The target was a DUF3168 domain-containing protein from Curtobacterium; the sequence shown may be one domain of it.

Target sequence: MSPRTERAQQIADLIDNAVRTDGLDGVLVTINGLEVPQGAPDGAVIILPPRLTFPTYHQTEATWELLVTAGPVDNHIVAWDRIDSIVAAIAPGLDVTVAEPASFAPNAGPPLSAYLLTYTDPE

Starting binder, a minibinder: SVDAAFDELYPIAQEGFREHGAERVFAAFQFEGHDLLFEFRADLSREENLAALERLVERARNQ

Structure prediction before any mutation:
Amino acid sequence: MSPRTERAQQIADLIDNAVRTDGLDGVLVTINGLEVPQGAPDGAVIILPPRLTFPTYHQTEATWELLVTAGPVDNHIVAWDRIDSIVAAIAPGLDVTVAEPASFAPNAGPPLSAYLLTYTDPE
Amino acid sequence: SVDAAFDELYPIAQEGFREHGAERVFAAFQFEGHDLLFEFRADLSREENLAALERLVERARNQ
Repeated sequence: MSPRTERAQQIADLIDNAVRTDGLDGVLVTINGLEVPQGAPDGAVIILPPRLTFPTYHQTEATWELLVTAGPVDNHIVAWDRIDSIVAAIAPGLDVTVAEPASFAPNAGPPLSAYLLTYTDPE
Repeated sequence: SVDAAFDELYPIAQEGFREHGAERVFAAFQFEGHDLLFEFRADLSREENLAALERLVERARNQ
């Protein structure tokens, strides 16, 4: 497992602990978006691969992103409520710099409401 | 093929652009034994999104 994949899994474990501590049952936290069930009825957090930049010959910088998504497909207010709850649970442990609306399509399924969060690698 | 995967996924992305007002639609899919996540962008043409998918798949093949 590459160091960045290993770090992504560590971040996922951190986030998983945060949602469970907040009592959000059934939220799936994963580095593999294919694990997200159709309709994502309890919500999901998907840790994305980091964007890398090389500001100097000897330095690598990573920009981390994740998706917070939830169903139902056809009721965006219910979906936003669940997404907001998940974001509230995970944001205190992250240094979120940007949150923007997006969409996530599980494997061959209809697209869901999502938020894309940009954050600094938590310790 | 990449073209066949794109033809399946792009209408789903267009639904996300339309129904959710999203500028960025992330689609999870399996391709040639790889589990992939691709970002469709509303500000790109169909051809530009296809070229981006081709690059993702090529990176996956070279790992």

Every structure and every binding outcome below was computed by a model, and none of it should be read as an experimental finding.

## Candidate 1: Ala28→Phe

The first change was made in the starting design, which served as the first running best. Ala28 sat in the binder's first strand, packed against the target's Gly33, Leu34 and Phe104, with its backbone hydrogen-bonded to the backbone of the target's Ala105. Taken alone, the Ala28→Phe variant was predicted to bind the target less tightly than the running best, which was kept. Phe28 held all of those contacts and added Ile46 and Leu48, while His20 lost its hydrogen bonds to Pro111 and Ser113 and formed one to Ser103. The likely reason was size: the large ring gained neighbors but seemed to fit poorly overall.

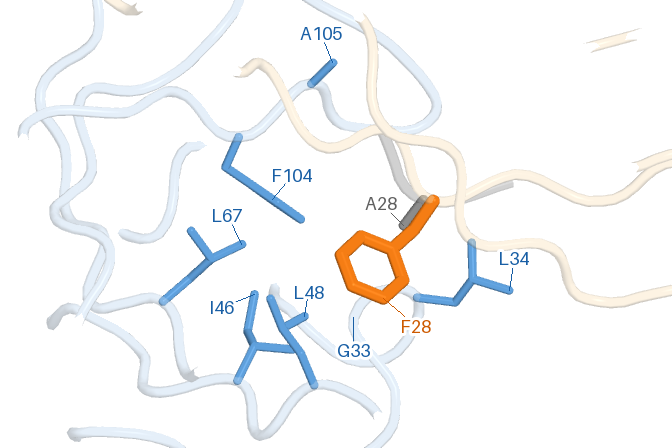
Close-up of Ala28→Phe, old side chain gray and new one orange, with the target's Gly33, Leu34, Ile46, Leu48 and Phe104 among the residues in blue. Each close-up shows one of several predicted models, with close polar atoms joined by dashes; the description keeps to bonds found in a majority of the models.

## Candidate 2: Glu39→Phe

Glu39, in the binder's second strand, had no steady contact with the target. Binding after Glu39→Phe was predicted to be weaker, so the starting design remained the running best. Phe39 found no steady partner either, and the only recorded shift was His20 now packing on the target's Ser103. The contacts did not explain the loss; perhaps swapping a charged side chain for a greasy one with nothing to pack against was simply unfavorable.

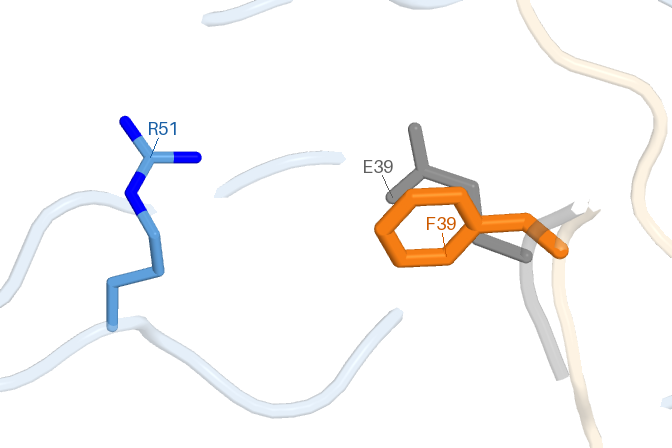
Close-up of Glu39→Phe, with the target's Arg51.

## Candidate 3: Phe17→Met with Gln30→Pro

Two changes came together. Phe17, in the first helix, had no steady target contact, and Gln30, in the first strand, made only marginal contact with the target's Leu34. Predicted binding verdict, with Met17 and Pro30 in the binder: improved. This pair became the running best. Met17 still touched nothing steadily, whereas Pro30 now packed on Leu34. His20 also shifted, trading its hydrogen bonds at Pro111 and Ser113 for others to Ser103 and the backbone of Leu112. Because the changes arrived together, neither could be given the credit.

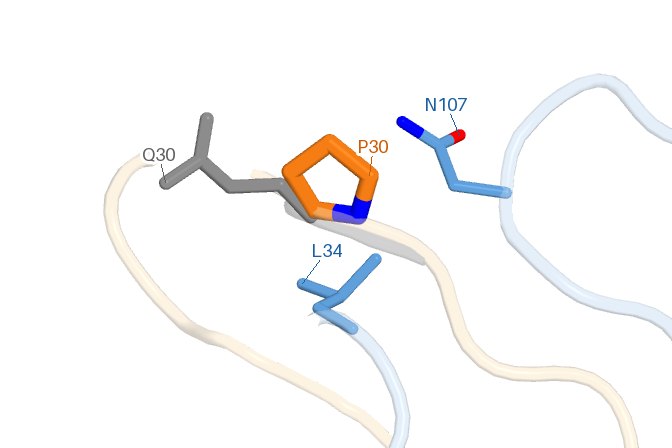
Close-up of Gln30→Pro, with the target's Leu34 and Asn107.

## Candidate 4: Phe26→Tyr

Phe26, in the first strand, packed on the target's Leu48, Leu67 and Leu116, and its backbone paired with Ser103 and Ala105. Taken alone, the Phe26→Tyr variant was predicted to bind about as tightly as the running best, which was left unchanged. Tyr26 reproduced every one of those contacts. Tyrosine keeps the aromatic ring and adds a hydroxyl, so the ring probably did most of the work in both versions.

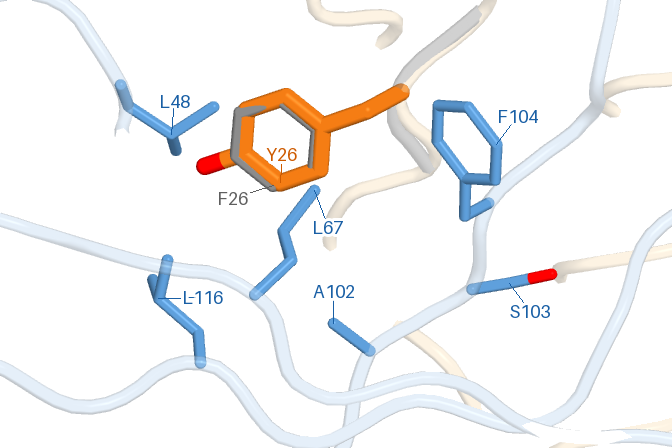
Close-up of Phe26→Tyr, with the target's Leu48, Leu67, Phe104 and Leu116 among the residues drawn.

## Candidate 5: His20→Thr, Ala28→Met and Leu37→Trp

Three contact residues changed at once. His20, near the end of the first helix, packed on the target's His76, Ser103, Pro111, Leu112 and Ser113, and hydrogen-bonded to Ser103 and the backbone of Leu112. Ala28 packed on Gly33, Leu34 and Phe104, with backbone pairing to Ala105 and Asn107. Leu37, in the second strand, packed on Leu48 and Phe104. Binding after the three changes was predicted to be much weaker, and the running best stood. The model did not settle on a reliable placement for this variant, so its new contacts could not be read. Met28 and Trp37 both added bulk, which may have contributed, but the three effects could not be separated.

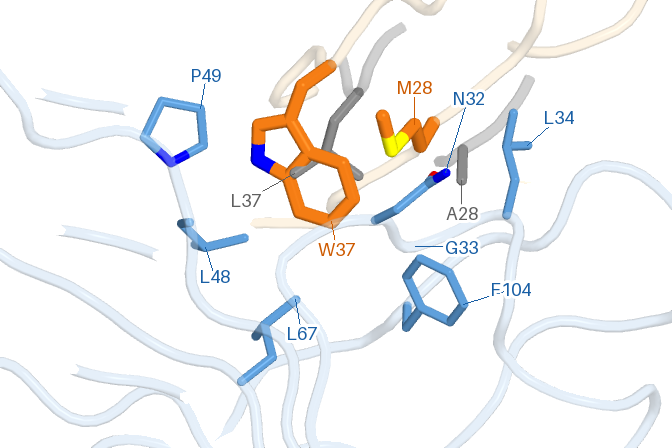
Close-up of Ala28→Met and Leu37→Trp, with the target's Gly33, Leu34, Leu48 and Phe104 among the residues drawn.

## Candidate 6: Ala27→Ile

Ala27, in the first strand, only grazed the target's Ala105. Predicted binding verdict, Ala27→Ile in the binder: improved. Ile27 was carried forward into the running best. It packed on both Ala105 and Ala108, and the neighboring Ala28 gained a backbone hydrogen bond with Ala108, although Leu37 no longer packed on Leu48. As the only change made, Ile27 could be linked to the gain directly. The likely reason was that a larger nonpolar side chain covered the two target alanines better than a methyl group did.

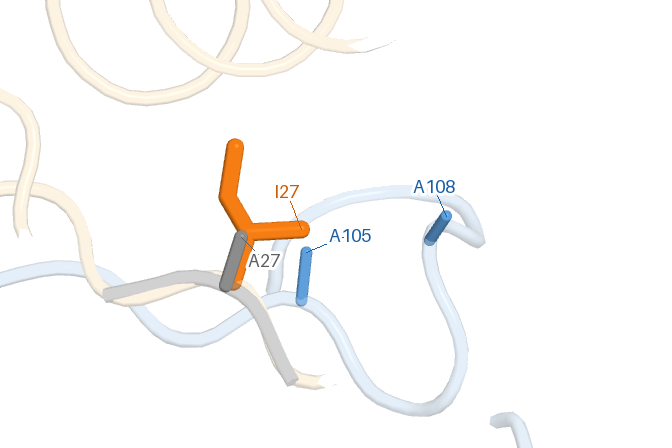
Close-up of Ala27→Ile, with the target's Ala105 and Ala108.

## Candidate 7: Phe26→Ile

This change returned to Phe26, still packed on the target's Leu48, Leu67 and Leu116. Taken alone, the Phe26→Ile variant was predicted to bind less tightly than the running best, which was retained. Ile26 kept Leu67 and the backbone pairing and picked up Phe104, but lost Leu48 and Leu116. Asp35 also stopped packing on Asn32, and Leu37 on Phe104. Isoleucine is nonpolar but smaller than phenylalanine, and it probably filled this leucine-lined site less completely than either aromatic residue.

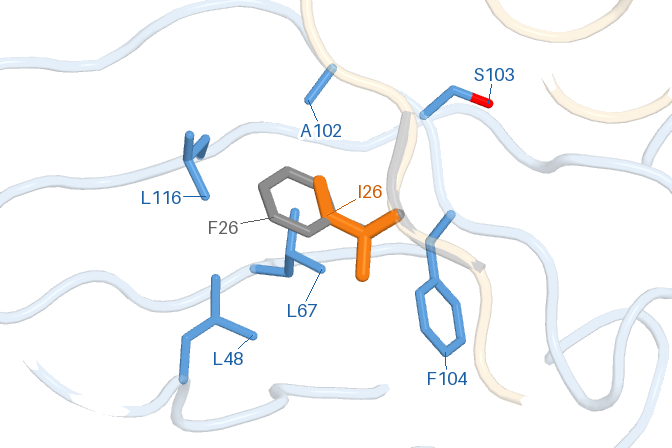
Close-up of Phe26→Ile, with the target's Leu48, Leu67, Phe104 and Leu116 among the residues drawn.

## Candidate 8: Pro30→Glu with Val57→Ile

Pro30 packed on the target's Leu34, while Val57, in the second helix, had no steady target contact. Binding after the two changes was predicted to be about the same, and the running best was not replaced. Glu30 made only slight contact with Leu34, and Ile57 still touched nothing steadily. The packing of Pro30 on Leu34 may therefore have been worth little, unless Ile57 offset its loss.

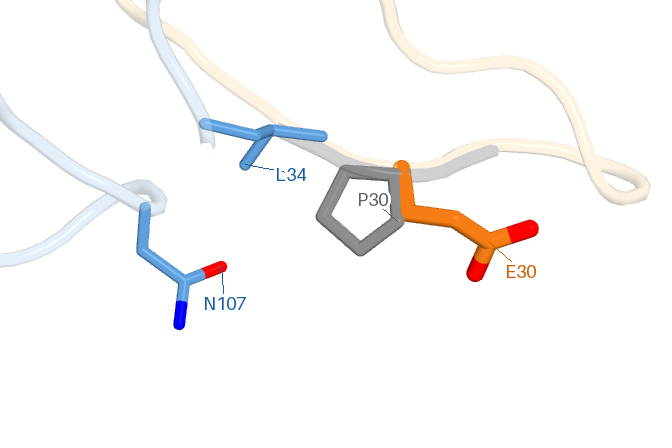
Close-up of Pro30→Glu, with the target's Leu34 and Asn107.

## Candidate 9: Glu15→Gln

Glu15, in the first helix, packed on the target's Pro111. Predicted binding verdict, Glu15→Gln in the binder: steady, with little to separate it from the running best, which stayed in place. Gln15 packed on Pro111 just as Glu15 had. The two side chains are nearly the same size, and the negative charge had no recorded partner on the target, so its removal probably cost little.

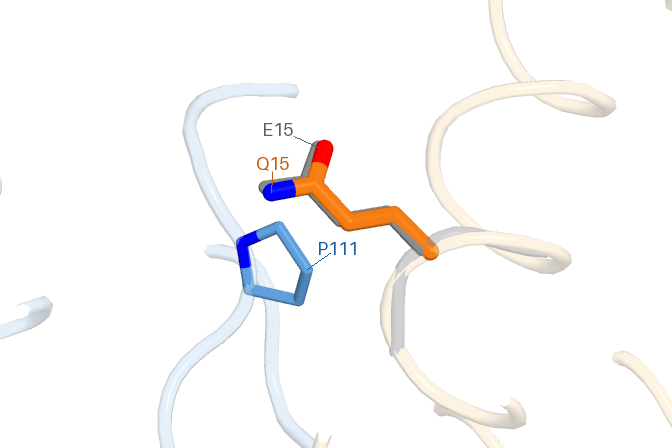
Close-up of Glu15→Gln, with the target's Pro111.

## Candidate 10: Gly16→Ser, Pro30→Phe and Leu37→Glu

Gly16, in the first helix, lay at the margin of the target's Ser103 and Pro111. Pro30 packed on Leu34, and Leu37 on Phe104. This triple variant was predicted to bind far less tightly than the running best, which was kept. No reliable placement emerged, so the new contacts remained unknown. Putting a charged glutamate where leucine had met an aromatic ring was a plausible liability, but the other two changes could not be excluded.

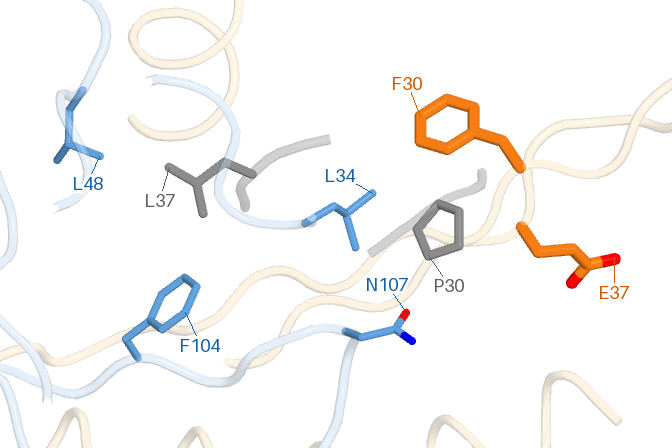
Close-up of Pro30→Phe and Leu37→Glu, the variant laid onto the earlier design's pose, with the target's Leu34, Leu48, Phe104 and Asn107.

## Candidate 11: Gly16→Pro, Pro30→Asn and Asp35→His

Gly16 again sat at the edge of the target's Ser103 and Pro111, and Pro30 packed on Leu34. Asp35, in the second strand, hydrogen-bonded to Asn32 and packed on Asn32 and Leu34. Binding after these three changes was predicted to be much weaker, leaving the running best as it was. Pro16 packed on Ser103 and Pro111, Asn30 made only faint contact with Leu34, and His35 kept Leu34 but lost Asn32. Elsewhere, Glu15 and His20 lost their packing on Pro111. Proline is often disruptive within a helix, which may have mattered, though the combination left the cause open.

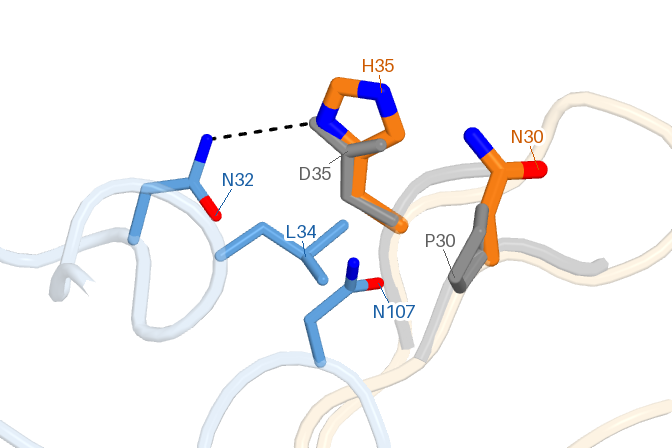
Close-up of Asp35→His and Pro30→Asn, with the target's Asn32, Leu34 and Asn107.

## Candidate 12: Asp43→Glu

Asp43 lay in a loop of the binder, without steady contact with the target. Predicted binding verdict, Asp43→Glu in the binder: steady, roughly level with the running best, which did not change. Glu43 made no steady contact either. The charge was preserved and only the length of the side chain differed, so a small effect was unsurprising.

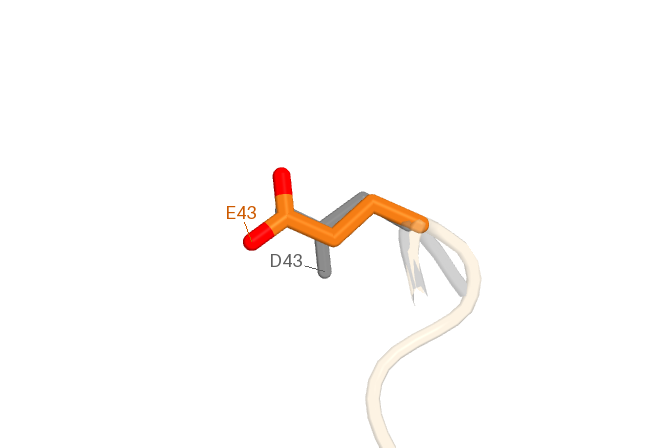
Close-up of Asp43→Glu, with no target residue close enough to be drawn.

## Candidate 13: His20→Asp with Ala22→Trp

His20 packed on the target's Ser103, Pro111, Leu112 and Ser113. Ala22, in the loop after the first helix, packed on Ala102 and Ser103. The double variant was predicted to bind far less tightly than the running best, which was retained. Asp20 had no steady contact left, and Trp22 packed on Trp80 and Pro101 instead of the original pair. The smaller, negatively charged Asp20 probably could not replace histidine's contacts, but the bulky Trp22 might equally have been at fault.

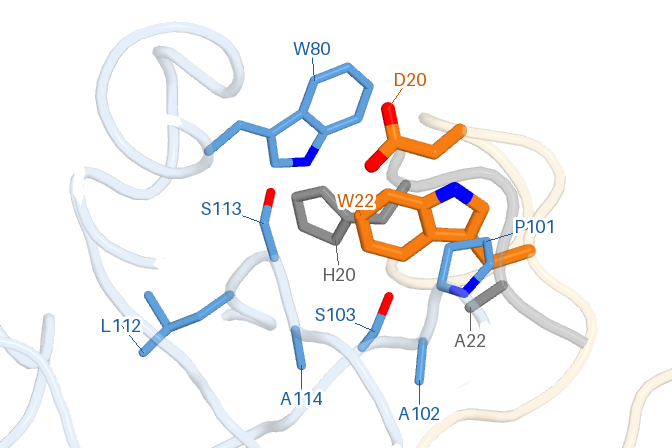
Close-up of His20→Asp and Ala22→Trp, with the target's Trp80, Pro101, Ala102, Ser103 and Leu112 among the residues drawn.

## Candidate 14: Glu15→Tyr with Ala28→Val

Glu15 packed on the target's Pro111. Ala28 packed on Gly33, Leu34 and Phe104, its backbone paired with Ala105, Asn107 and Ala108. Binding after the two changes was predicted to be much weaker, and the running best held. Tyr15 still packed on Pro111. Val28 kept the backbone pairing, lost Gly33 and gained Pro106 and Asn107, while Pro30 let go of Leu34 and Asp35 of Asn32. Extra bulk at position 28 may again have fitted poorly, although Tyr15 could have shared the blame.

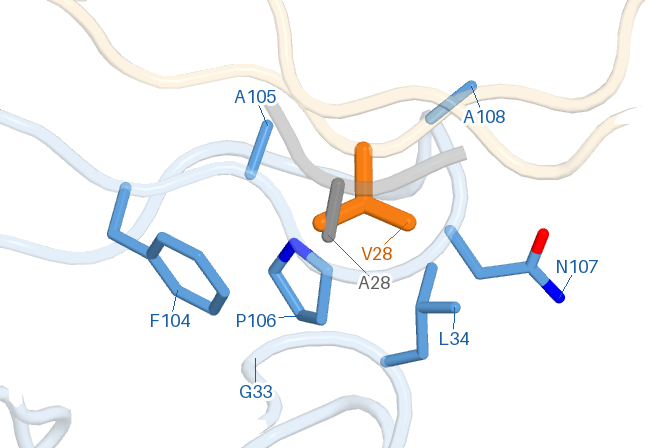
Close-up of Ala28→Val, with the target's Gly33, Leu34, Phe104, Pro106 and Asn107 among the residues drawn.

## Candidate 15: Phe26→Tyr with Ala28→Met

Phe26 packed on the target's Leu48, Leu67 and Leu116, and Ala28 on Gly33, Leu34 and Phe104. Predicted binding verdict, with Tyr26 and Met28 in the binder: much worsened. The running best was unchanged. Tyr26 kept its predecessor's contacts. Met28 kept those of alanine and added Pro106, but Pro30 lost Leu34 and Asp35 lost Asn32; Glu39 gained a salt bridge with Arg51. Since Phe26→Tyr had made little predicted difference alone in an earlier running best, suspicion fell on the longer Met28, without proof.

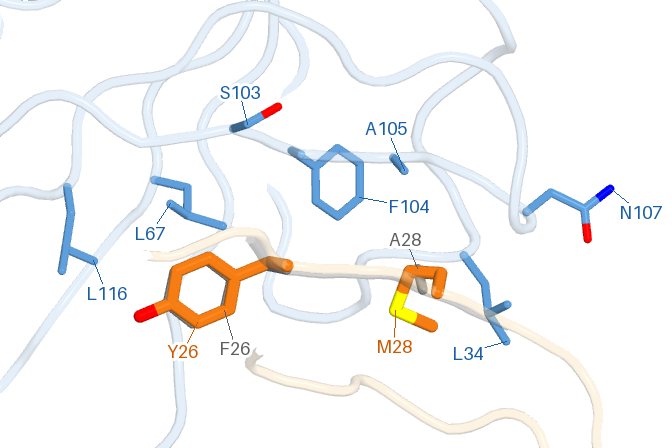
Close-up of Ala28→Met and Phe26→Tyr, with the target's Leu34, Leu67, Phe104, Asn107 and Leu116 among the residues drawn.

## Candidate 16: Glu8→Arg, Glu15→Gln and Ala28→Ser

Glu8, in the first helix, had no steady target contact, Glu15 packed on the target's Pro111, and Ala28 packed on Gly33, Leu34 and Phe104. The triple variant was predicted to bind more tightly than the running best and took its place. Arg8 came only marginally near Ala108, and Gln15 stayed on Pro111. Ser28 kept all of alanine's contacts and added side-chain hydrogen bonds to the backbone of Gly33 and Asn107. A small polar residue plausibly suited this site, but the gain belonged to the set; Glu15→Gln had changed little when tried alone.

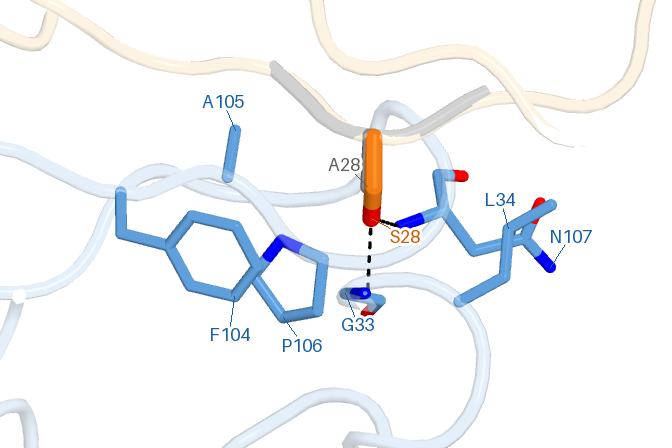
Close-up of Ala28→Ser, with the target's Gly33, Leu34, Phe104 and Asn107 among the residues drawn.

## Candidate 17: Asp3→Pro with His20→Asn

Asp3, in the first helix, had no steady target contact. His20 packed on the target's Ser103, Pro111, Leu112 and Ser113, and its side chain hydrogen-bonded to the backbone of Pro111 and Ser113. Binding after the two changes was predicted to be about the same, so the running best was kept. Pro3 touched nothing steadily. Asn20 packed only on Ser103 and Ser113, but hydrogen-bonded to His76, Ser103, Ser113 and the backbone of Leu112. New polar contacts may have made up for the lost packing.

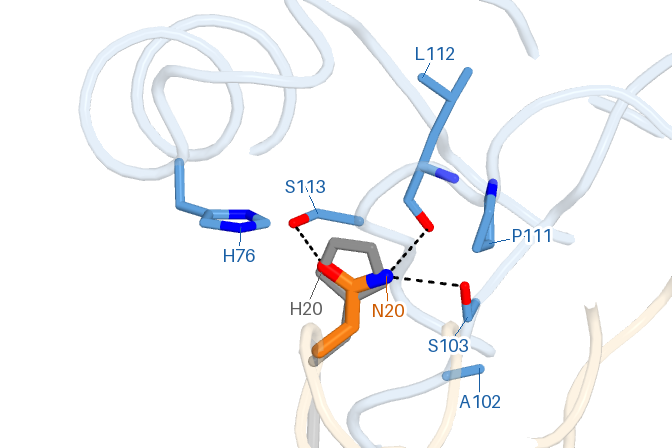
Close-up of His20→Asn, with the target's His76, Ser103, Pro111, Leu112 and Ser113 among the residues drawn.

## The final design

The overall best was candidate 16, predicted to bind far more tightly than the starting design. It carried Arg8, Gln15, Met17, Ile27, Ser28 and Pro30.

Final binder: SVDAAFDRLYPIAQQGMREHGAERVFISFPFEGHDLLFEFRADLSREENLAALERLVERARNQ

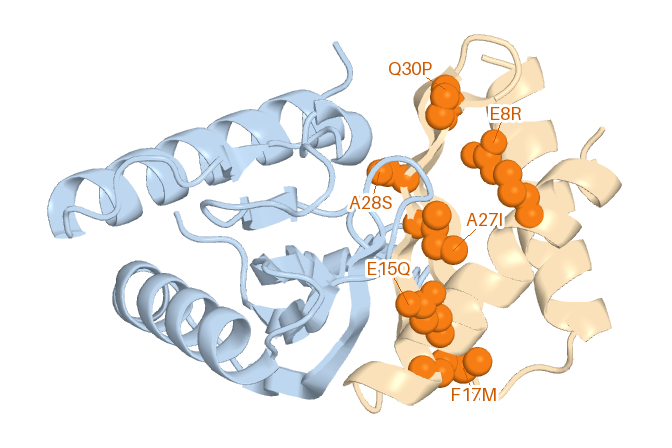
The whole final complex, target pale blue and binder pale orange, with the side chains that differ from the start as orange spheres.

## What this target wants from a binder

The predictions favored a first strand that paired its backbone with the target's Ser103, Ala105, Asn107 and Ala108. Within it, position 26 called for an aromatic side chain against Leu48, Leu67 and Leu116: Phe and Tyr were close to equal, and Ile was weaker. Position 27 favored a larger nonpolar residue over Ala105 and Ala108. Position 28 appeared to need a small one. Phe did worse there alone, Val and Met appeared only in poor combinations, and Ser, which could hydrogen-bond to the target's backbone, was part of an improved set.

At the end of the first helix, position 20 suited His or Asn, which could both pack and hydrogen-bond around Ser103 and Ser113; Asp and Thr appeared only in much weaker combinations. Position 15 accepted Glu or Gln against Pro111. Position 30 seemed tolerant, since Glu in place of Pro cost little in the pair tested.

Some contacts were kept without a clean test. Arg24 bridged the target's Glu65 and Glu100 despite nearby Arg51, and was never changed. Asp35 at Asn32, Leu37 on Phe104 and Ala22 beside Ala102 and Ser103 were replaced only within much weaker combinations, so keeping them was the cautious choice. The predictions advised against bulk at position 28, loss of the aromatic ring at 26, and a greasy residue at 39, where Phe found nothing to pack on.